# Mutations in a nanobody against a SprT-like domain-containing protein

The target was a SprT-like domain-containing protein from the Bacillus cereus group.

Target sequence: MYTNMKNSFKDLSNQLVKEEFNFRGMIKYLKWEFSNIIQCIKGTLTYQSRKRKISRITSEIEGMLWDLRKTDERIVMKNGKRANGLFNTNGTITMYTGLKYDHYFQVLIHEIAHMMHFSMDDNYKNLSCAELELIAEATSFVVCDFYGISNKKSSVSYIKHYDVNEAMLKKYESIIIYISKEIAQAIK

Starting nanobody, numbered sequentially along the chain: QVQLVESGGGVVQPGRSLRLSCAASGFSLRFRAVGWYRQAPGKQRELVASIRNGDKFINYADSVKGRFTISRDNSKNTMYLQMNSLKPEDTAVYYCATGYREGGKKYYYWGQGTQVTVSS

Structure prediction before any mutation:
Amino acid sequence: MYTNMKNSFKDLSNQLVKEEFNFRGMIKYLKWEFSNIIQCIKGTLTYQSRKRKISRITSEIEGMLWDLRKTDERIVMKNGKRANGLFNTNGTITMYTGLKYDHYFQVLIHEIAHMMHFSMDDNYKNLSCAELELIAEATSFVVCDFYGISNKKSSVSYIKHYDVNEAMLKKYESIIIYISKEIAQAIK
Amino acid sequence: QVQLVESGGGVVQPGRSLRLSCAASGFSLRFRAVGWYRQAPGKQRELVASIRNGDKFINYADSVKGRFTISRDNSKNTMYLQMNSLKPEDTAVYYCATGYREGGKKYYYWGQGTQVTVSS
């Protein structure tokens, strides 16, 4: 039931807000592991140089995807809610094109995280919506942070997420790290 | 730079097996879709097998189902095509390919190809 999944997601979100310190610790660890890669990519960036770089990286990633569908119409899910992106277990990613460059990149990485998680985890379909979204959101947050993309639009939700689910974040830490590394290396 | 290098072709008798390899560089196989294609003399290039998004999305041409198996080794960034029960009609140059998008159209990077000849 999509109502039950929404309630589970909100419960998980509330639990994760308490774990802001631990999630930031995980991000710091990943930044340390990727420091050489990040140093090569970041350079000295102005706002316009960063926008161009992220747009180029977005185009490169999209060029790698076999079944990418783009639409200027809002994506409507089975529960009637709208989405900015969608990964389907048939292997397709659908992206709404009406997003600013940084938000578009964030959503694209989120959907790629679902795709990679599905490919590596035979148990994917048995996980709750809250678990799947936690892994994808955390991965997108990590990867976006490597490129200086602020998550300020979702910062309140992330804080609530972190407080509510220290145990779940720890449970999926290795998956989040693995997927984040794979995406960063593919872009490099 | 995206690069694909095929190997493992040869001359074999009908009913025998061969294993083709496709070494990829410049992208991750987990991230990107790749396929095996073949082209017999005087014929159009045709899809034989494809793999995308890991092991979850594998397709085969009807003519090779049950005889050919596509697989990969992510640690070596290499894709394989195991070809069992080979028939003379499997004779072709086999190509590894990956798709990319530009201007809303799909294009392909191709390897150089490896010859497979099945003769009695």

Nothing here was measured: all structures and binding effects are computational predictions.

## Trial 1: R101Y

R101Y, in CDR3, was computed to be unfavorable, so the starting design remained the running best. The arginine had made a backbone-to-backbone hydrogen bond with target G63 and also bonded to the backbone of target L68. The tyrosine variant could not be placed reliably, leaving no contacts to explain the loss.

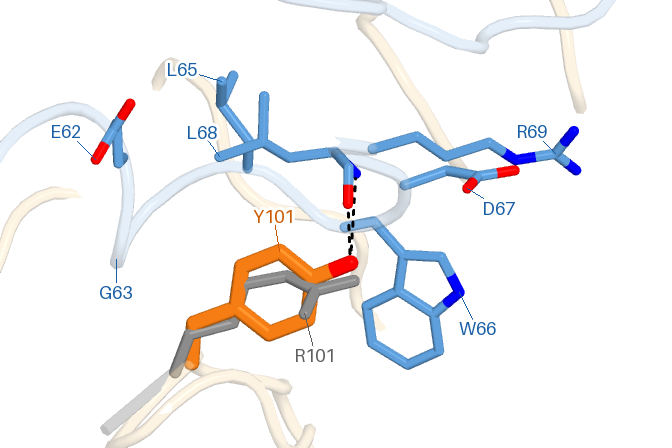
R101Y near target G63, W66 and L68, with the old side chain in gray, the new one in orange and target residues in blue. Dashes in these pictures mark polar contacts in a single prediction; the text follows the consensus of the predictions, so the two can differ.

## Trial 2: R52M

The CDR2 mutation R52M was computed to be strongly unfavorable and was dropped. R52 had rested against target W66, and no dependable binding geometry emerged with methionine. Methionine is long and flexible but uncharged, so the result suggested a need for arginine's charged, hydrogen-bonding tip.

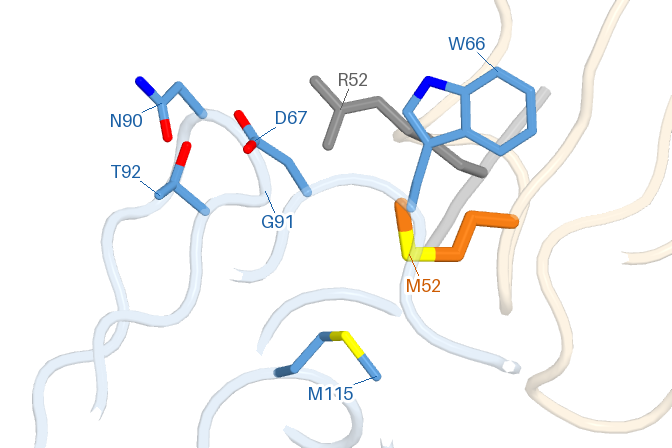
R52M beside target W66, D67 and N90.

## Trial 3: R52I

R52I also came out as strongly unfavorable in the computation. Again, the model could not settle on a complex. With both a flexible and a branched hydrophobic residue faring badly, nonpolar surface alone seemed a poor substitute for arginine beside target W66.

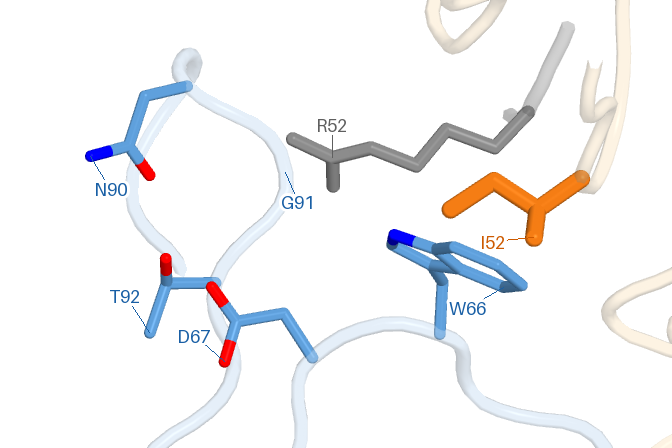
R52I with target W66, D67 and N90.

## Trial 4: F31L+G99R

Together, F31L in CDR1 and G99R in CDR3 were computed to be favorable, and this variant became the running best. F31 had sat in a hydrophobic patch formed by target M64, I112, M116 and A186; leucine kept those contacts and also reached I61. G99 had only grazed target G63 and W66, whereas arginine packed against W66.

Elsewhere, framework residue N74 gained a hydrogen bond to target E182, while binder F57 and Y108 lost their packing on target T89 and W66, respectively. Leucine may have fitted the patch better than a rigid ring, and arginine may have helped by covering the tryptophan, but neither mutation was tried alone.

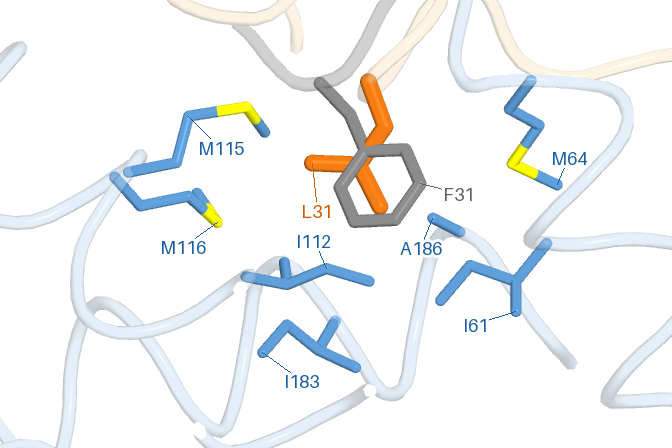
F31L among target I61, M64, I112, M116 and A186.

## Trial 5: R30M

R30M, in CDR1, was computed to be strongly unfavorable against the new running best. R30 had lain along target E182, Q185 and A186, forming a salt bridge with E182 and a hydrogen bond to Q185. Methionine offered only packing, on target M116 and E182, and the bond from binder N74 to E182 also disappeared. Losing the polar partners of this target helix was the likely cost.

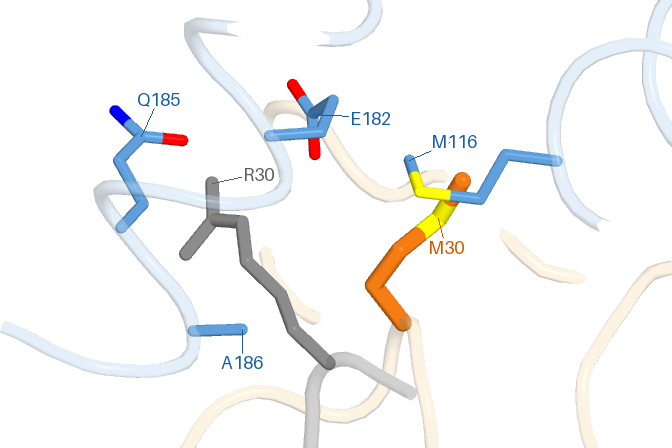
R30M beside target M116, E182, Q185 and A186.

## Trial 6: R101I

The computed effect of R101I was neutral, and it was not kept. Isoleucine preserved the main-chain hydrogen bond with target G63 but no longer packed on that residue. Binder R99 gained a bond to the target W66 backbone, while binder L31 and K106 came away from target M64 and W66, respectively. Position 101 may have worked mainly through its backbone, although the tyrosine result indicated limits on the side chain.

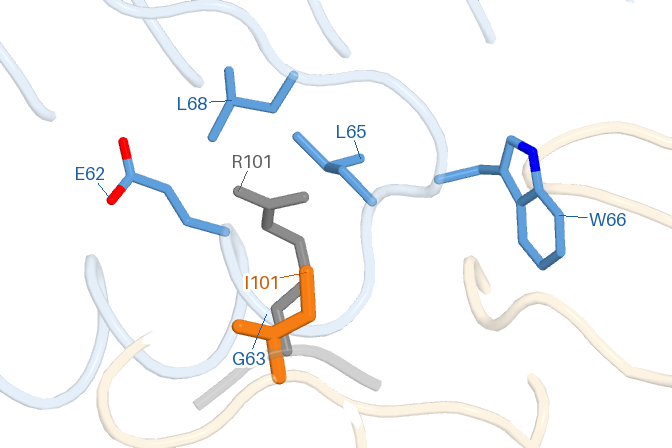
R101I near target G63, L65 and W66.

## Trial 7: Y100G+Y108F

The CDR3 pair Y100G+Y108F was computed to be unfavorable. Y100 had only brushed target G63 and W66, and glycine stayed in faint contact with G63. Y108 had skimmed target W66, while phenylalanine made no consistent contact. Binder K106 also lost its packing on W66. These small changes explained little; glycine may have loosened the loop, but its effect was not isolated.

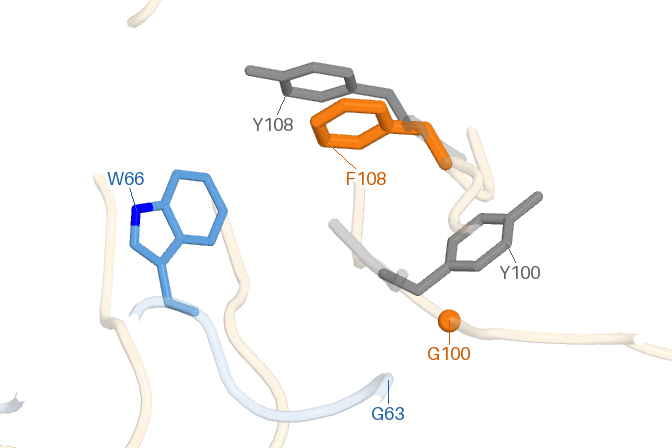
Y100G+Y108F with target G63 and W66.

## Trial 8: R30F+G54L

Combining R30F with the CDR2 mutation G54L gave an unfavorable computed result. F30 packed on target M116 and E182 without arginine's salt bridge or hydrogen bond. L54 lay against target M115, M116 and S119, where glycine had scarcely reached S119.

The binder also lost the N74 bond to target E182, L31 packing on target A186 and K106 packing on target W66. The penalty was smaller than for R30M, but either the phenylalanine or the added leucine could have softened it.

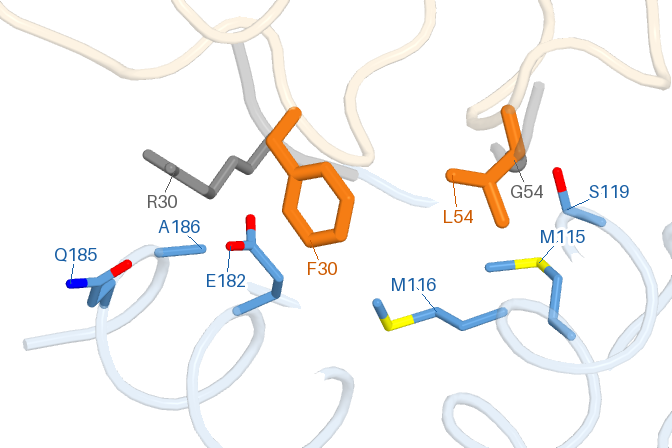
R30F+G54L near target M115, M116, S119 and E182.

## Trial 9: Y108I

Y108I was computed to make essentially no difference, so the tyrosine stayed. Its marginal contact with target W66 vanished with isoleucine, while binder R101 picked up a hydrogen bond to the W66 backbone. In this background, position 108 appeared to contribute little to predicted binding.

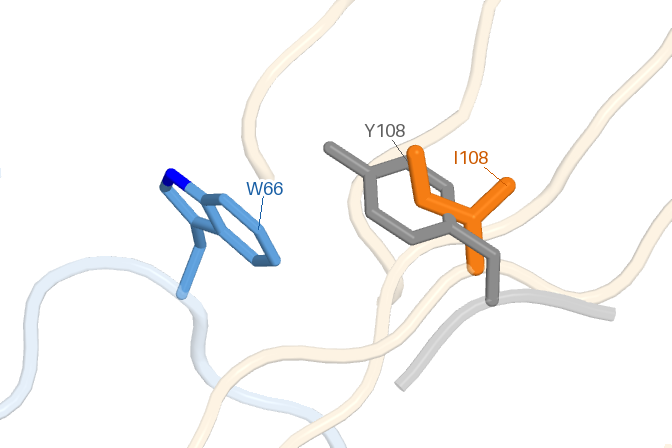
Y108I and target W66.

## Trial 10: R52S+R99A

R52S+R99A was computed to be highly unfavorable. In the running best, R52 formed a salt bridge with target D67 and a hydrogen bond to the target N90 backbone, while R99 lay on target W66. With both side chains shortened, no trustworthy complex was obtained. This fitted the earlier sensitivity of position 52, but left the share due to R99A unknown.

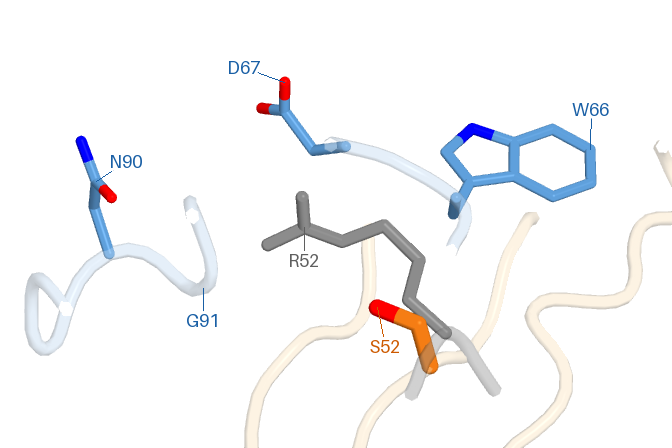
R52S beside target W66, D67, N90 and G91.

## Trial 11: N53D

In CDR2, N53D was computed to be unfavorable. Asparagine had hydrogen-bonded to the backbone of target M64 and W66 and packed on L65 and M115; aspartate retained only the M115 contact. The two are similar in size, but aspartate lacks the amide that donates hydrogen bonds to backbone carbonyls, which probably mattered here.

The binder also lost polar links from R52 to target D67, K56 to target F118 and N74 to target E182. New contacts from binder F57 to target T89 and binder R101 to the target W66 backbone did not make up the difference.

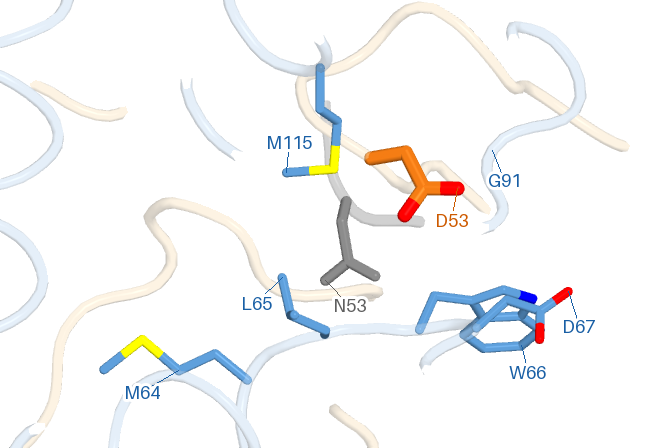
N53D among target M64, L65, W66 and M115.

## Trial 12: F57M+R101N

F57M+R101N was about neutral in the computation and was not carried forward. In CDR2, F57 had covered target F87, N90, G91, M115 and F118, of which methionine kept the aromatic F87 and F118. N101 preserved the main-chain bond with target G63 and added a bond to the target L65 backbone.

Binder K56 lost its hydrogen bond to target F118, and binder K106 its packing on target W66. Both mutations may have preserved what mattered most, or a gain from one may have masked a loss from the other.

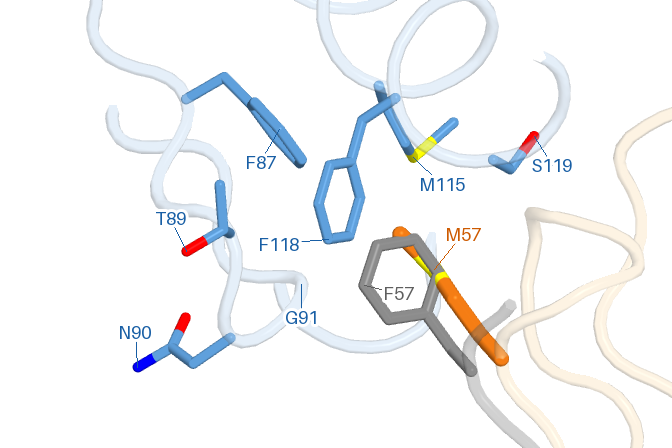
F57M near target F87, N90, G91, M115 and F118.

## Trial 13: R52H+G54Y

The computation found R52H+G54Y unfavorable. Histidine traded arginine's links to target D67 and N90 for packing and a hydrogen bond on W66. Y54 reached much farther than glycine, lying against target M116 and S119 and bonding to E182. Meanwhile, binder N74 lost its bond to target E182, and binder K106 left target W66.

This was milder than the other variants at position 52, perhaps because histidine could still engage the tryptophan, or because Y54 compensated.

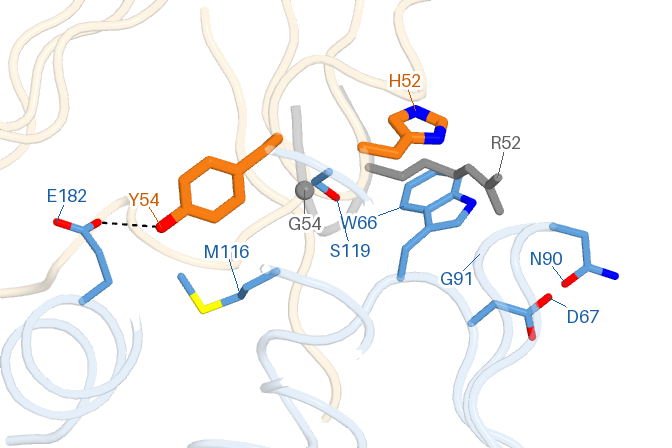
R52H+G54Y with target W66, D67, N90, M116, S119 and E182.

## Trial 14: D55N+F57S

The CDR2 pair D55N+F57S was computed to be unfavorable. Position 55 only grazed target S119 with either residue. Serine at 57 gave up the ring's broad packing, including that on target F87 and F118, for a slight touch on N90. The bond from binder N74 to target E182 went too. The contacts pointed to lost hydrophobic bulk at 57, although removing the charge at 55 could have contributed.

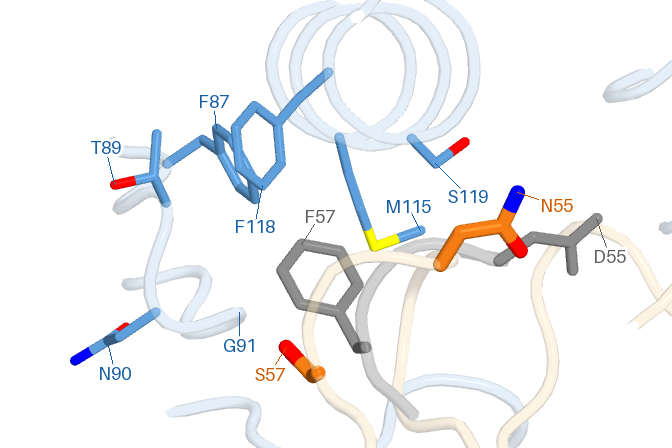
D55N+F57S near target F87, N90, F118 and S119.

## Trial 15: L31F+N53D

L31F+N53D was computed to be strongly unfavorable. L31 had occupied the patch around target I112 and M116, and N53 had bonded to the target backbone at M64 and W66; the new variant's placement was too uncertain to assign contacts. Since N53D alone had cost less, leucine appeared preferable to phenylalanine at 31, at least alongside D53.

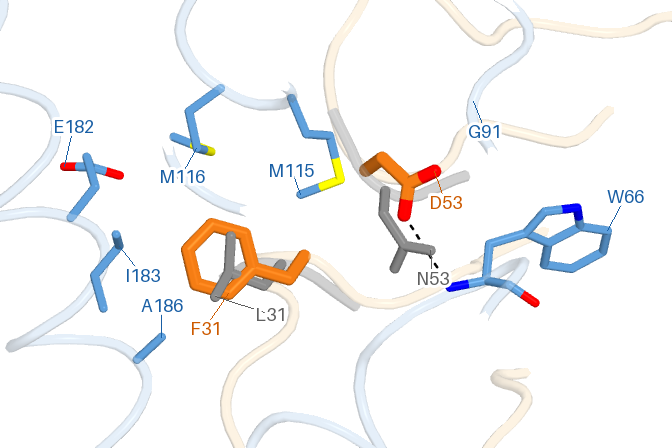
L31F+N53D with target W66, M115, M116, I183 and A186.

## Trial 16: A33P

A33P, in CDR1, was computed to be favorable and joined F31L+G99R in the running best. Alanine had packed on target W66, and proline contacted both W66 and M64. Binder R99 and R101 each gained a hydrogen bond to the target W66 backbone, while binder K106 lost its packing there. Proline's ring added nonpolar surface beside hydrophobic target residues, and its restricted backbone may also have steadied the loop.

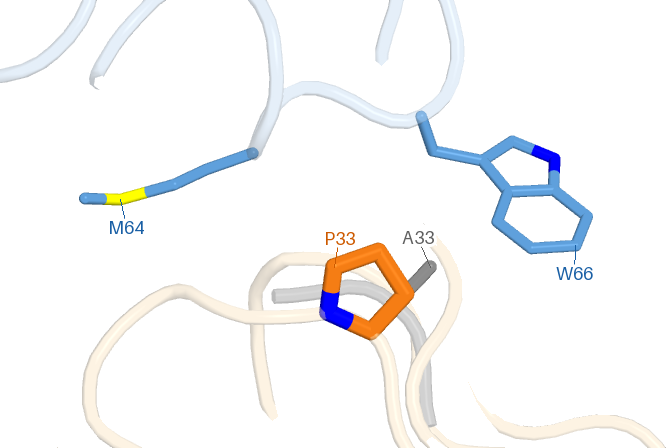
A33P beside target M64 and W66.

## Trial 17: N53H

Against this updated running best, N53H was computed to be strongly unfavorable. Like aspartate, histidine kept the contact with target M115 but lost the L65 packing and the bonds to the M64 and W66 backbone. Histidine can donate hydrogen bonds, so the site seemed to need asparagine's compact shape as well as its chemistry.

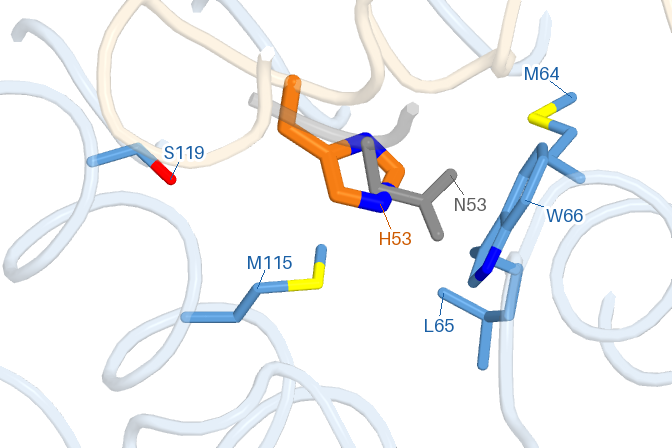
N53H among target M64, L65, W66 and M115.

## Trial 18: K56V

The computed effect of K56V, in CDR2, was strongly unfavorable, and lysine was retained. Valine still packed on target F118 and S119, but lost the salt bridge with D122 and the hydrogen bond to the F118 backbone. Binder R99 gained a bond to the target L65 backbone as binder R101 lost its bond to target W66. Because the local packing survived, the missing amino group was the likeliest cause.

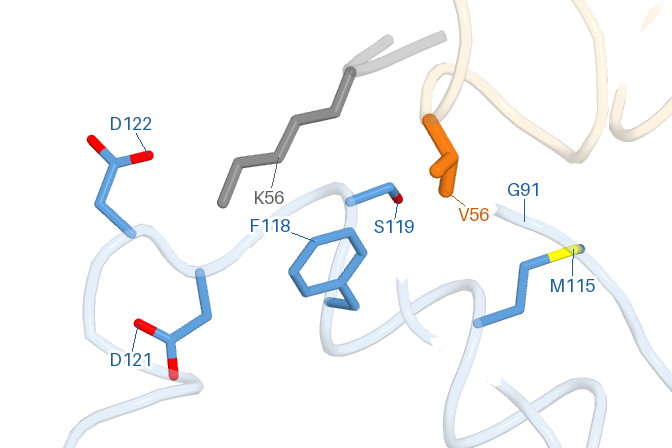
K56V near target F118, S119 and D122.

## The overall best: F31L+A33P+G99R

The best design carried F31L+A33P+G99R and was computed to be far more favorable than the start. Its interface was predicted with moderate confidence.

Final sequence: QVQLVESGGGVVQPGRSLRLSCAASGFSLRLRPVGWYRQAPGKQRELVASIRNGDKFINYADSVKGRFTISRDNSKNTMYLQMNSLKPEDTAVYYCATRYREGGKKYYYWGQGTQVTVSS

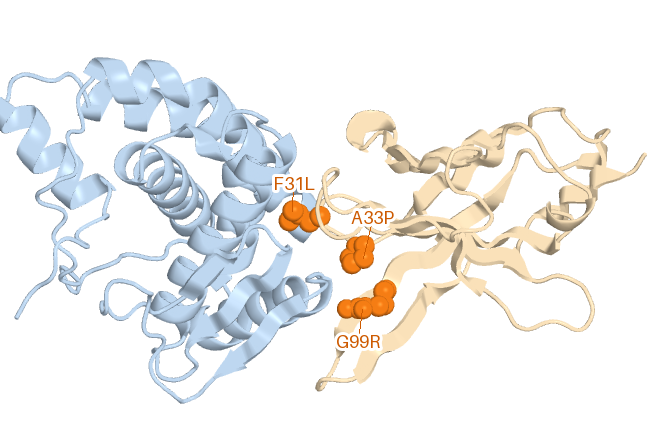
The final complex, with the target in pale blue, the binder in pale orange and the side chains of F31L+A33P+G99R as orange spheres.

## What the predictions favored against this target

The predictions favored hydrophobic cover for the target's nonpolar surfaces. Binder L31 sat against target I112, M116, I183 and A186, and binder P33 against target M64 and W66. Binder R99 also lay on W66, although its own contribution was never isolated. Binder position 57 appeared to need a sizeable nonpolar side chain near target F118.

Around that packing, they favored specific polar residues: binder R30 for target E182 and Q185, binder K56 for target D122 and the F118 backbone, binder R52 beside target W66 and D67, and binder N53 for the target backbone at M64 and W66. Every variant that replaced one of these binder residues was computed to be unfavorable, even when it added packing elsewhere.

The predictions therefore argued against removing the positive charge at binder positions 30, 52 or 56, or replacing the amide at 53. From paired mutations only, they also cautioned against serine at 57 and glycine at 100. Binder positions 101 and 108 were more forgiving, each accepting isoleucine with little predicted change, though tyrosine at 101 was disfavored in the starting design.